Reshaping a nanobody against a Streptomyces repeat protein

The surface this nanobody covers is mostly helical, a patch of aromatic and aliphatic side chains with charged residues among them. It belongs to a Streptomyces tetratricopeptide repeat protein, possibly a single domain of it. All structures and binding effects here are computed, not measured, and may be mistaken.

Target: MTTAVHPAVERADLLIDLKRYEEARELLARRLAEDPEDVRAWVKLARSHLGDDKDGPKALQATERALALDPEDIGALVIHAHALRAACRFPETEGILREVIRLAPDHWHGYALLADWLWRIRVIRSA

Starting nanobody: QVQLQESGGGLVQAGGSLRLSCAASGRTDGIILDGWFRQAPGKEREFVAAVIWSDDEAYNADSVKGRFTISRDNAKNTVSLQMNSLKPEDTAVYYCAAFQPGEEPGHYKAYWGQGTQVTVSS

This is the structural model for those sequences.
Amino acid sequence: MTTAVHPAVERADLLIDLKRYEEARELLARRLAEDPEDVRAWVKLARSHLGDDKDGPKALQATERALALDPEDIGALVIHAHALRAACRFPETEGILREVIRLAPDHWHGYALLADWLWRIRVIRSA
Amino acid sequence: QVQLQESGGGLVQAGGSLRLSCAASGRTDGIILDGWFRQAPGKEREFVAAVIWSDDEAYNADSVKGRFTISRDNAKNTVSLQMNSLKPEDTAVYYCAAFQPGEEPGHYKAYWGQGTQVTVSS
């Protein structure tokens, strides 16, 4: 843990866990008006759009801002991959997941995400 | 329910080799990833190696890369870990694990074996 998380972002994260997505987005919008370079806030905004409406394009806008600020942020890359999947941009989804593995080879979550994706894309491609 | 049982642990000299095996029973139709983890006394459980069900792609943690090889045998429903060039710091209880997607995106349900002790003496 090397990046401090603003209290508003922590609260928004709890609201997302409680499925109170619009409240989370309002809180995050206020935070981003104060600090548009808060990578954590952009990531949680993207997560909120994937949570209630599966809105890939809006999630992508937020993760693209996060990745412009920190191109190697693992949380941003993971949410970006989910957003690409929701927007049906499948080859890009796999590319991002392999990047997550390259950046964090000692953490199992990237492998589980890629495994889940490869299983799903095999079903889609065989249809 | 998925049940996992490790075997093949034991005492070995530094530089030696061991082969761990993990037998799975029960329903496995939702499993997407098999893995090996280890836990030394007083430390948190750490990732060692994983293999993806769909295409048998294998991955290793940096600390064991080049020395350990995970493989899967679908006919025997087993996952193995070949451990070569063992070092005292590899001493740990080794657990096999199997993962399937949970109900929410990005969440996975893990099934764990009971563990097998590997002790590497210098």
């Amino acid at each position: 843990m090397t990046t401090a998380v603003h209290p508003a972002v922590e609260r928004a994260d709890l609201l997302i866990d409680l499925k109170r997505y619009e409240e989370a987005r309002e809180l995050l919008a206020r935070r981003l008006a104060e600090d548009p370079e808060d990578v954590r806030a952009w990531v949680k905004l993207a997560r909120s759009h994937l949570g209630d409406d599966k809105d890939g394009p809006k999630a992508l806008q937020a993760t693209e801002r996060a990745l412009a600020l920190d191109p190697e942020d693992i949380g941003a890359l993971v949410i970006h991959a989910h957003a690409l999947r929701a927007a049906c941009r499948f080859p890009e989804t796999e590319g991002i997941l392999r990047e997550v593995i390259r950046l964090a080879p000692d953490h199992w979550h990237g492998y589980a995400l890629l495994a889940d994706w490869l299983w799903r894309i095999r079903v889609i491609r065989s249809a | 329910q998925v049940q996992l049982q490790e075997s093949g642990g034991g005492l070995v000299q530094a530089g030696g080799s061991l082969r761990l095996s993990c037998a799975a029973s029960g329903r496995t139709d939702g499993i997407i990833l098999d893995g090996w983890f280890r836990q030394a006394p007083g430390k948190e459980r750490e990732f060692v190696a994983a293999v993806i069900w769909s295409d048998d792609e294998a991955y290793n943690a940096d600390s064991v890369k080049g020395r350990f090889t995970i493989s899967r045998d679908n006919a025997k429903n087993t996952v193995s870990l070949q451990m070569n060039s063992l070092k005292p710091e590899d001493t740990a209880v080794y657990y096999c694990a199997a993962f399937q997607p949970g109900e929410e995106p990005g969440h996975y349900k893990a099934y764990w074996g009971q563990g097998t002790q590997v002790t590497v003496s210098s």

Numbering runs sequentially along each chain, not by an antibody scheme. Every substitution is in the nanobody and is made on the incumbent, the best design so far.

1. What follows from changing serine 54 to valine and glutamate 103 to arginine? In CDR2, Ser54 makes a backbone hydrogen bond to target Arg122, while Glu103 in CDR3 has no lasting contact. The result is a predicted gain, and this design becomes the incumbent. Val54 rests against target Leu118, Trp119 and Arg122. Arg103 only grazes target Arg120, but the backbone on either side now hydrogen-bonds to that arginine. Added nonpolar contact and a better-seated CDR3 may both help.

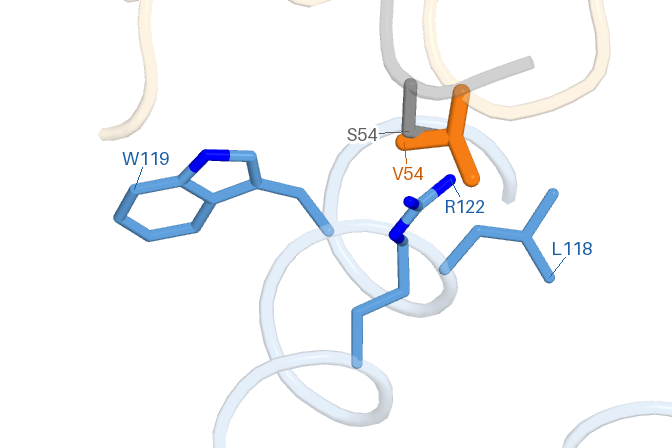
Serine 54 to valine, with the old side chain gray, the new one orange, and target Leu118, Trp119 and Arg122 blue. These views use one predicted model apiece and draw its polar contacts as dashes; the text goes by what most predictions agree on, which may be fewer bonds.

2. How does leucine 33 to proline fare? This CDR1 leucine lies against target Tyr111, Ala112 and Ala115. The prediction is a large loss, with no reliable binding position. Proline reaches less far and restricts the backbone, either of which could unsettle the contact.

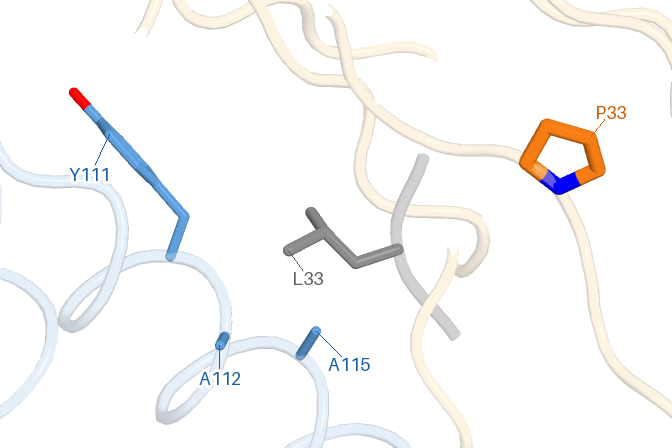
Leucine 33 to proline, overlaid on the incumbent's pose beside target Tyr111, Ala112 and Ala115.

3. What about tyrosine 59 to leucine with glycine 106 to valine? Tyr59 in CDR2 touches target Ile101 and Tyr111, and the backbone of Gly106 in CDR3 hydrogen-bonds to target Asp116. The pair comes out far behind in the prediction. Leu59 keeps Tyr111 but loses Ile101, and Val106 trades the hydrogen bond for contact with target His82. Framework Phe47 also leaves target Trp108, so the fit may be disturbed more widely.

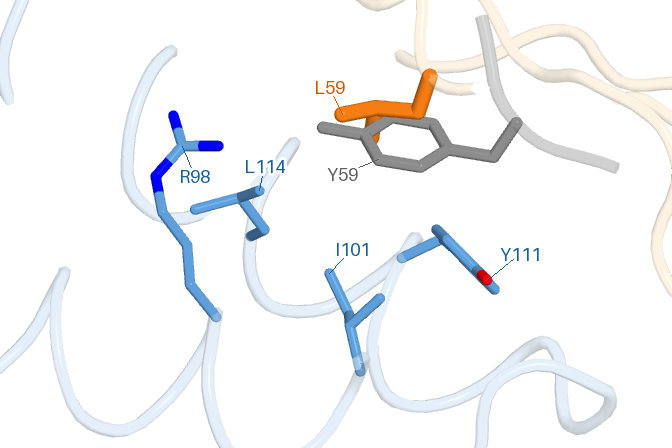
Tyrosine 59 to leucine, with target Arg98, Ile101, Tyr111 and Leu114.

4. What does isoleucine 32 to leucine do? Ile32 in CDR1 sits against target Ala115, Asp116 and Trp119. Predicted binding is essentially unchanged, and the incumbent stays. Leucine reaches the same residues, suggesting that either branching pattern fits.

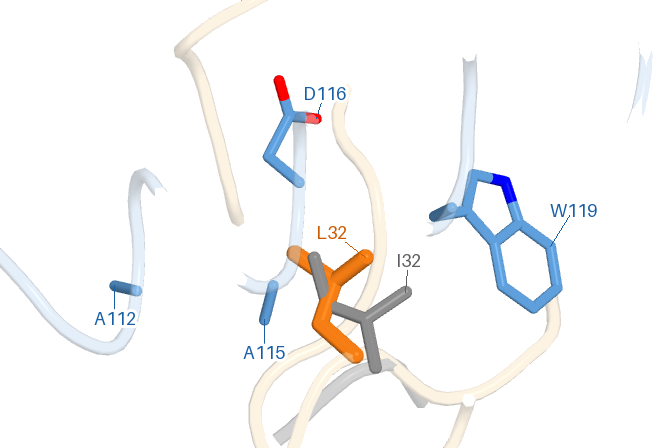
Isoleucine 32 to leucine, with target Ala112, Ala115, Asp116 and Trp119.

5. What happens with leucine 33 to methionine and glutamate 104 to arginine? Leu33 covers target Tyr111, Ala112 and Ala115, and Glu104 in CDR3 bonds through its backbone to target Arg120. The prediction is about level, so neither is kept. Flexible, nonpolar methionine preserves leucine's contacts. Arg104 approaches the similarly charged target Lys54 but retains the backbone bond, which may explain why reversing the charge is tolerated.

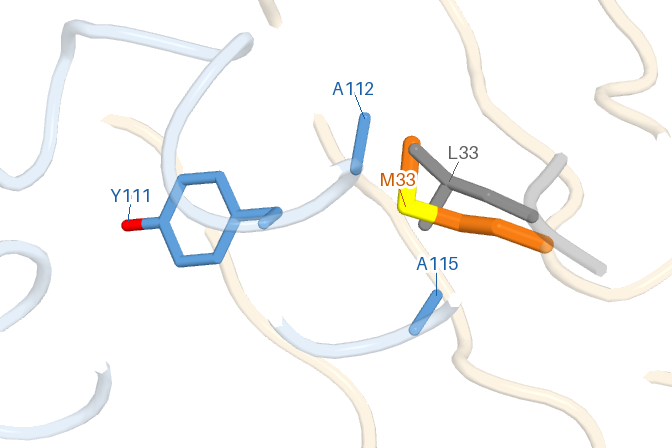
Leucine 33 to methionine, with target Tyr111, Ala112 and Ala115.

6. Where do leucine 33 to isoleucine and tyrosine 59 to leucine lead? Both original residues touch target Tyr111, with Leu33 also on Ala112 and Ala115, and Tyr59 on Ile101. Together the substitutions are predicted to diminish binding sharply. No dependable pose emerges, perhaps because two supports around Tyr111 change at once.

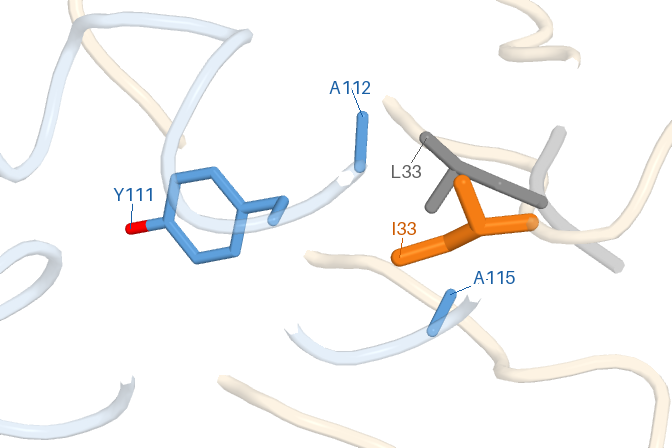
Leucine 33 to isoleucine, with target Tyr111, Ala112 and Ala115.

7. How do isoleucine 32 to lysine and tyrosine 59 to tryptophan perform? Ile32 meets target Ala115, Asp116 and Trp119, while Tyr59 meets Ile101 and Tyr111. A large predicted loss follows, and the nanobody cannot be placed with confidence. Lysine may be poorly accommodated despite the nearby aspartate, or tryptophan may be too bulky.

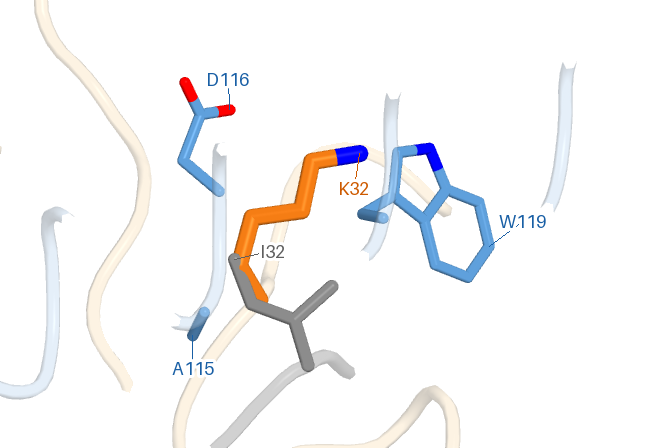
Isoleucine 32 to lysine, with target Ala115, Asp116 and Trp119.

8. What comes of leucine 33 to isoleucine with tyrosine 108 to valine? Leu33 and the CDR3 residue Tyr108 share target Ala112, and the tyrosine also lies against target Trp108. This design falls behind in the prediction. Ile33 holds Tyr111 and Ala115 but loses Ala112, while Val108 only brushes target Ala112 and Asp116. Thinner coverage of this helix is a plausible cause.

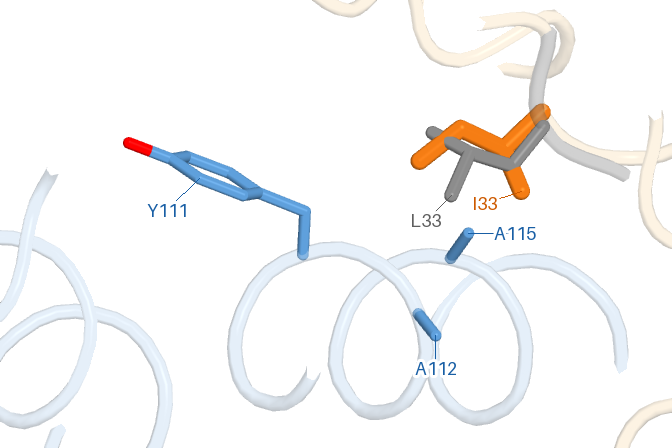
Leucine 33 to isoleucine, shown against target Tyr111, Ala112 and Ala115.

9. What is the effect of proline 101 to alanine? This CDR3 proline leans on target Trp119. The substitution is predicted to boost binding and enters the incumbent. Ala101 only skims target Asp116, Trp119 and Arg120, while nanobody Ile52 gains contact with target Leu118. The local contacts hardly explain the gain; removing the ring may let the loop settle better.

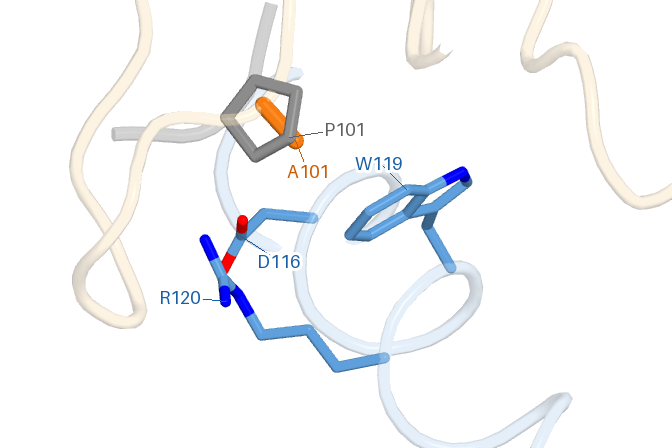
Proline 101 to alanine, with target Asp116, Trp119 and Arg120.

10. What if we change alanine 101 to glutamate and tyrosine 108 to leucine? Ala101 lightly touches target Asp116, Trp119 and Arg120. Tyr108 now contacts target Trp108, His109 and Ala112, hydrogen-bonding to the histidine. The outcome is a predicted loss. Glu101 packs against Trp119 and hydrogen-bonds to it, but Leu108 retains only Ala112. Losing the ring and hydroxyl may outweigh the new bond, though glutamate could carry its own cost.

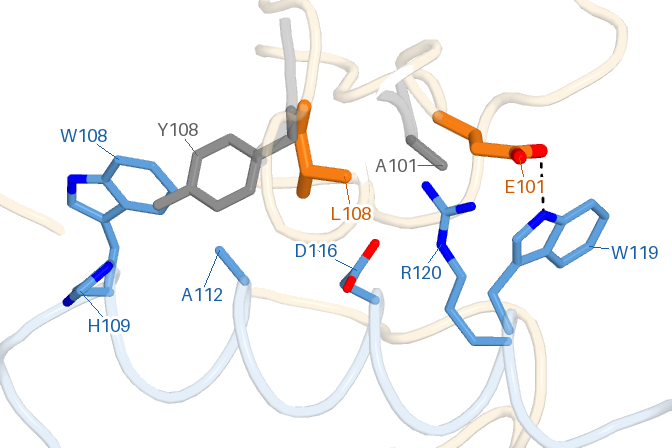
Tyrosine 108 to leucine and alanine 101 to glutamate, with target Trp108, His109, Ala112, Asp116, Trp119 and Arg120.

11. How about isoleucine 32 to tyrosine with glutamate 104 to lysine? Ile32 rests on target Ala115, Asp116 and Trp119, and Glu104 has its backbone bond to Arg120. The combination is predicted to diminish binding. Both new residues keep those contacts, but nanobody Ile52 loses target Leu118, and nanobody Tyr108 loses Ala112 and its bond to His109. The larger ring at 32 may shift its neighbours, although its effect is not isolated.

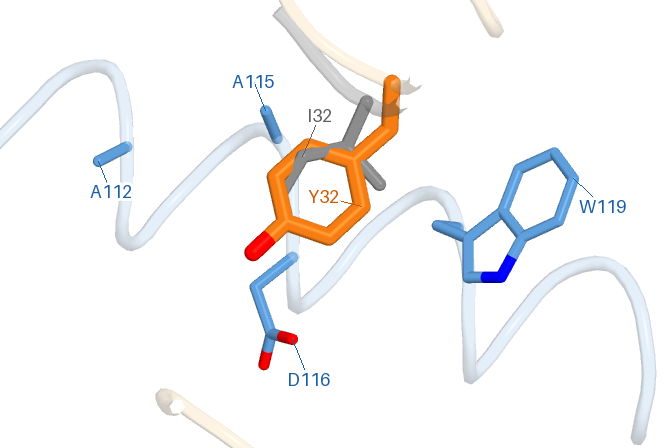
Isoleucine 32 to tyrosine, with target Ala112, Ala115, Asp116 and Trp119.

12. What results from leucine 33 to asparagine and isoleucine 52 to aspartate? Leu33 lies on target Tyr111, Ala112 and Ala115, and Ile52 in CDR2 on Leu114, Ala115 and Leu118. The design comes out far behind in the prediction, without a credible pose. Polar groups on this greasy patch would probably shed water without finding replacement partners.

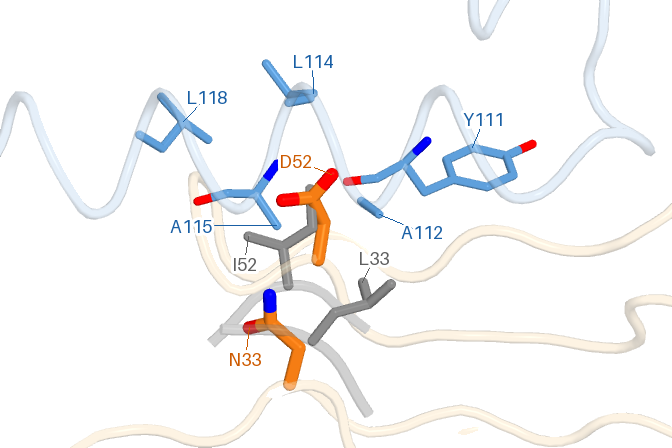
Isoleucine 52 to aspartate and leucine 33 to asparagine, overlaid on the incumbent's pose with target Tyr111, Ala112, Leu114, Ala115 and Leu118.

13. What does glycine 106 to aspartate bring? The glycine's backbone hydrogen-bonds to target Asp116. Predicted binding holds about steady, and glycine stays. Asp106 keeps that bond, adds one to target His82 and touches Leu113. Repulsion from Asp116, and nanobody Ile52 leaving target Leu118, may cancel these additions.

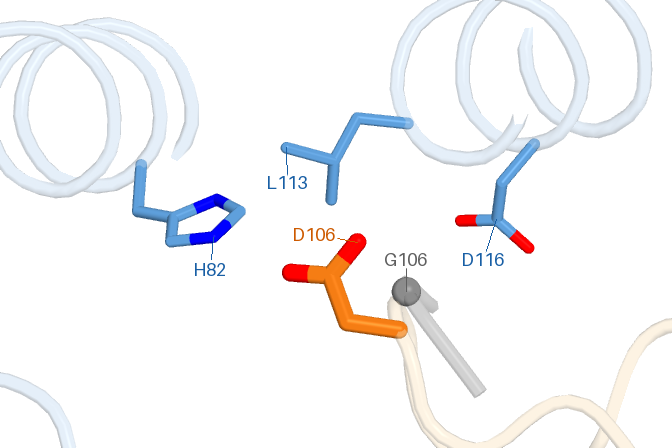
Glycine 106 to aspartate, with target His82, Leu113 and Asp116.

14. How do tryptophan 53 to valine and aspartate 55 to asparagine compare? In CDR2, Trp53 has no persistent target contact, and Asp55 forms a salt bridge with target Arg98. The pair comes out ahead in the prediction and is carried forward. Val53 also stays clear of the target, and Asn55 only grazes Arg98 and Leu118. Nanobody Glu57 takes over the salt bridge, and nanobody Asp29 gains a backbone bond to target Trp119. The benefit seems indirect and cannot be assigned to either substitution.

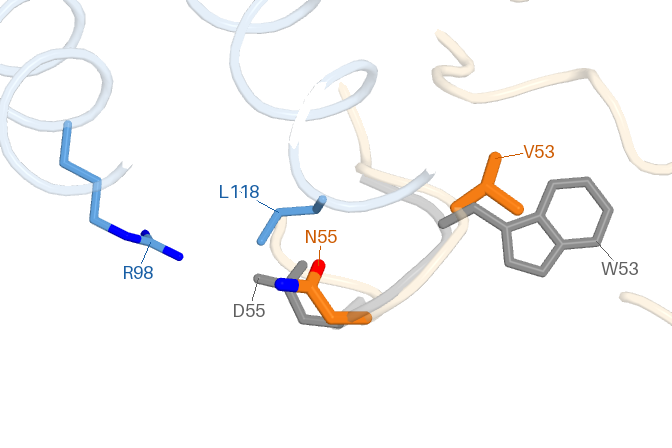
Aspartate 55 to asparagine and tryptophan 53 to valine, with target Arg98 and Leu118.

15. What happens with glutamate 57 to tyrosine and arginine 103 to tyrosine? Glu57 pairs with target Arg98, while Arg103 just brushes Arg120. The change brings a predicted loss. Tyr57 finds no stable contact and Tyr103 remains marginal, so the missing salt bridge is the likeliest cause.

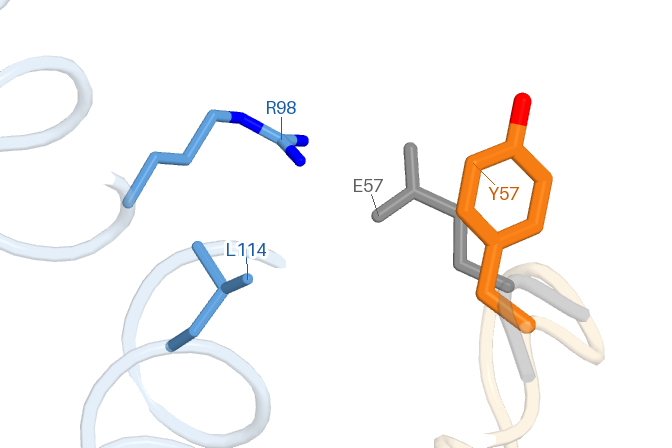
Glutamate 57 to tyrosine, with target Arg98 and Leu114.

Design 14 is the best overall, far ahead of the start in predicted binding, with a moderately confident interface. It carries Val53, Val54, Asn55, Ala101 and Arg103.

Final nanobody: QVQLQESGGGLVQAGGSLRLSCAASGRTDGIILDGWFRQAPGKEREFVAAVIVVNDEAYNADSVKGRFTISRDNAKNTVSLQMNSLKPEDTAVYYCAAFQAGREPGHYKAYWGQGTQVTVSS

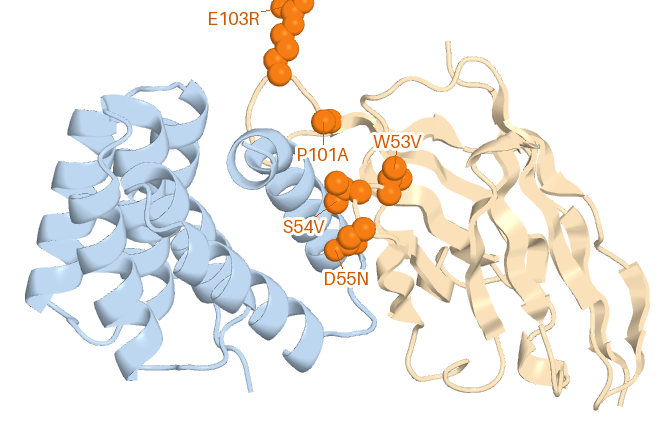
The final complex, with the target pale blue, the nanobody pale orange, and side chains that differ from the start as orange spheres.

The predictions favor nonpolar coverage of the target helix from Tyr111 to Trp119. On the nanobody, that means isoleucine or leucine at 32, leucine or perhaps methionine at 33, isoleucine at 52 and valine at 54. Phe37, Phe47 and Phe99 cover target Trp108 but are never varied. Tyrosine is favored at 59 and 108, since every design replacing either falls behind, though always with a second substitution.

The modelled interface also favors an acidic partner for target Arg98, here Glu57, and a CDR3 with alanine at 101 whose backbone can bond to target Asp116 and Arg120. The predictions argue against proline at 33 and, less conclusively, against polar residues at 33 and 52 together, lysine or tyrosine at 32, and small aliphatic replacements for the two tyrosines.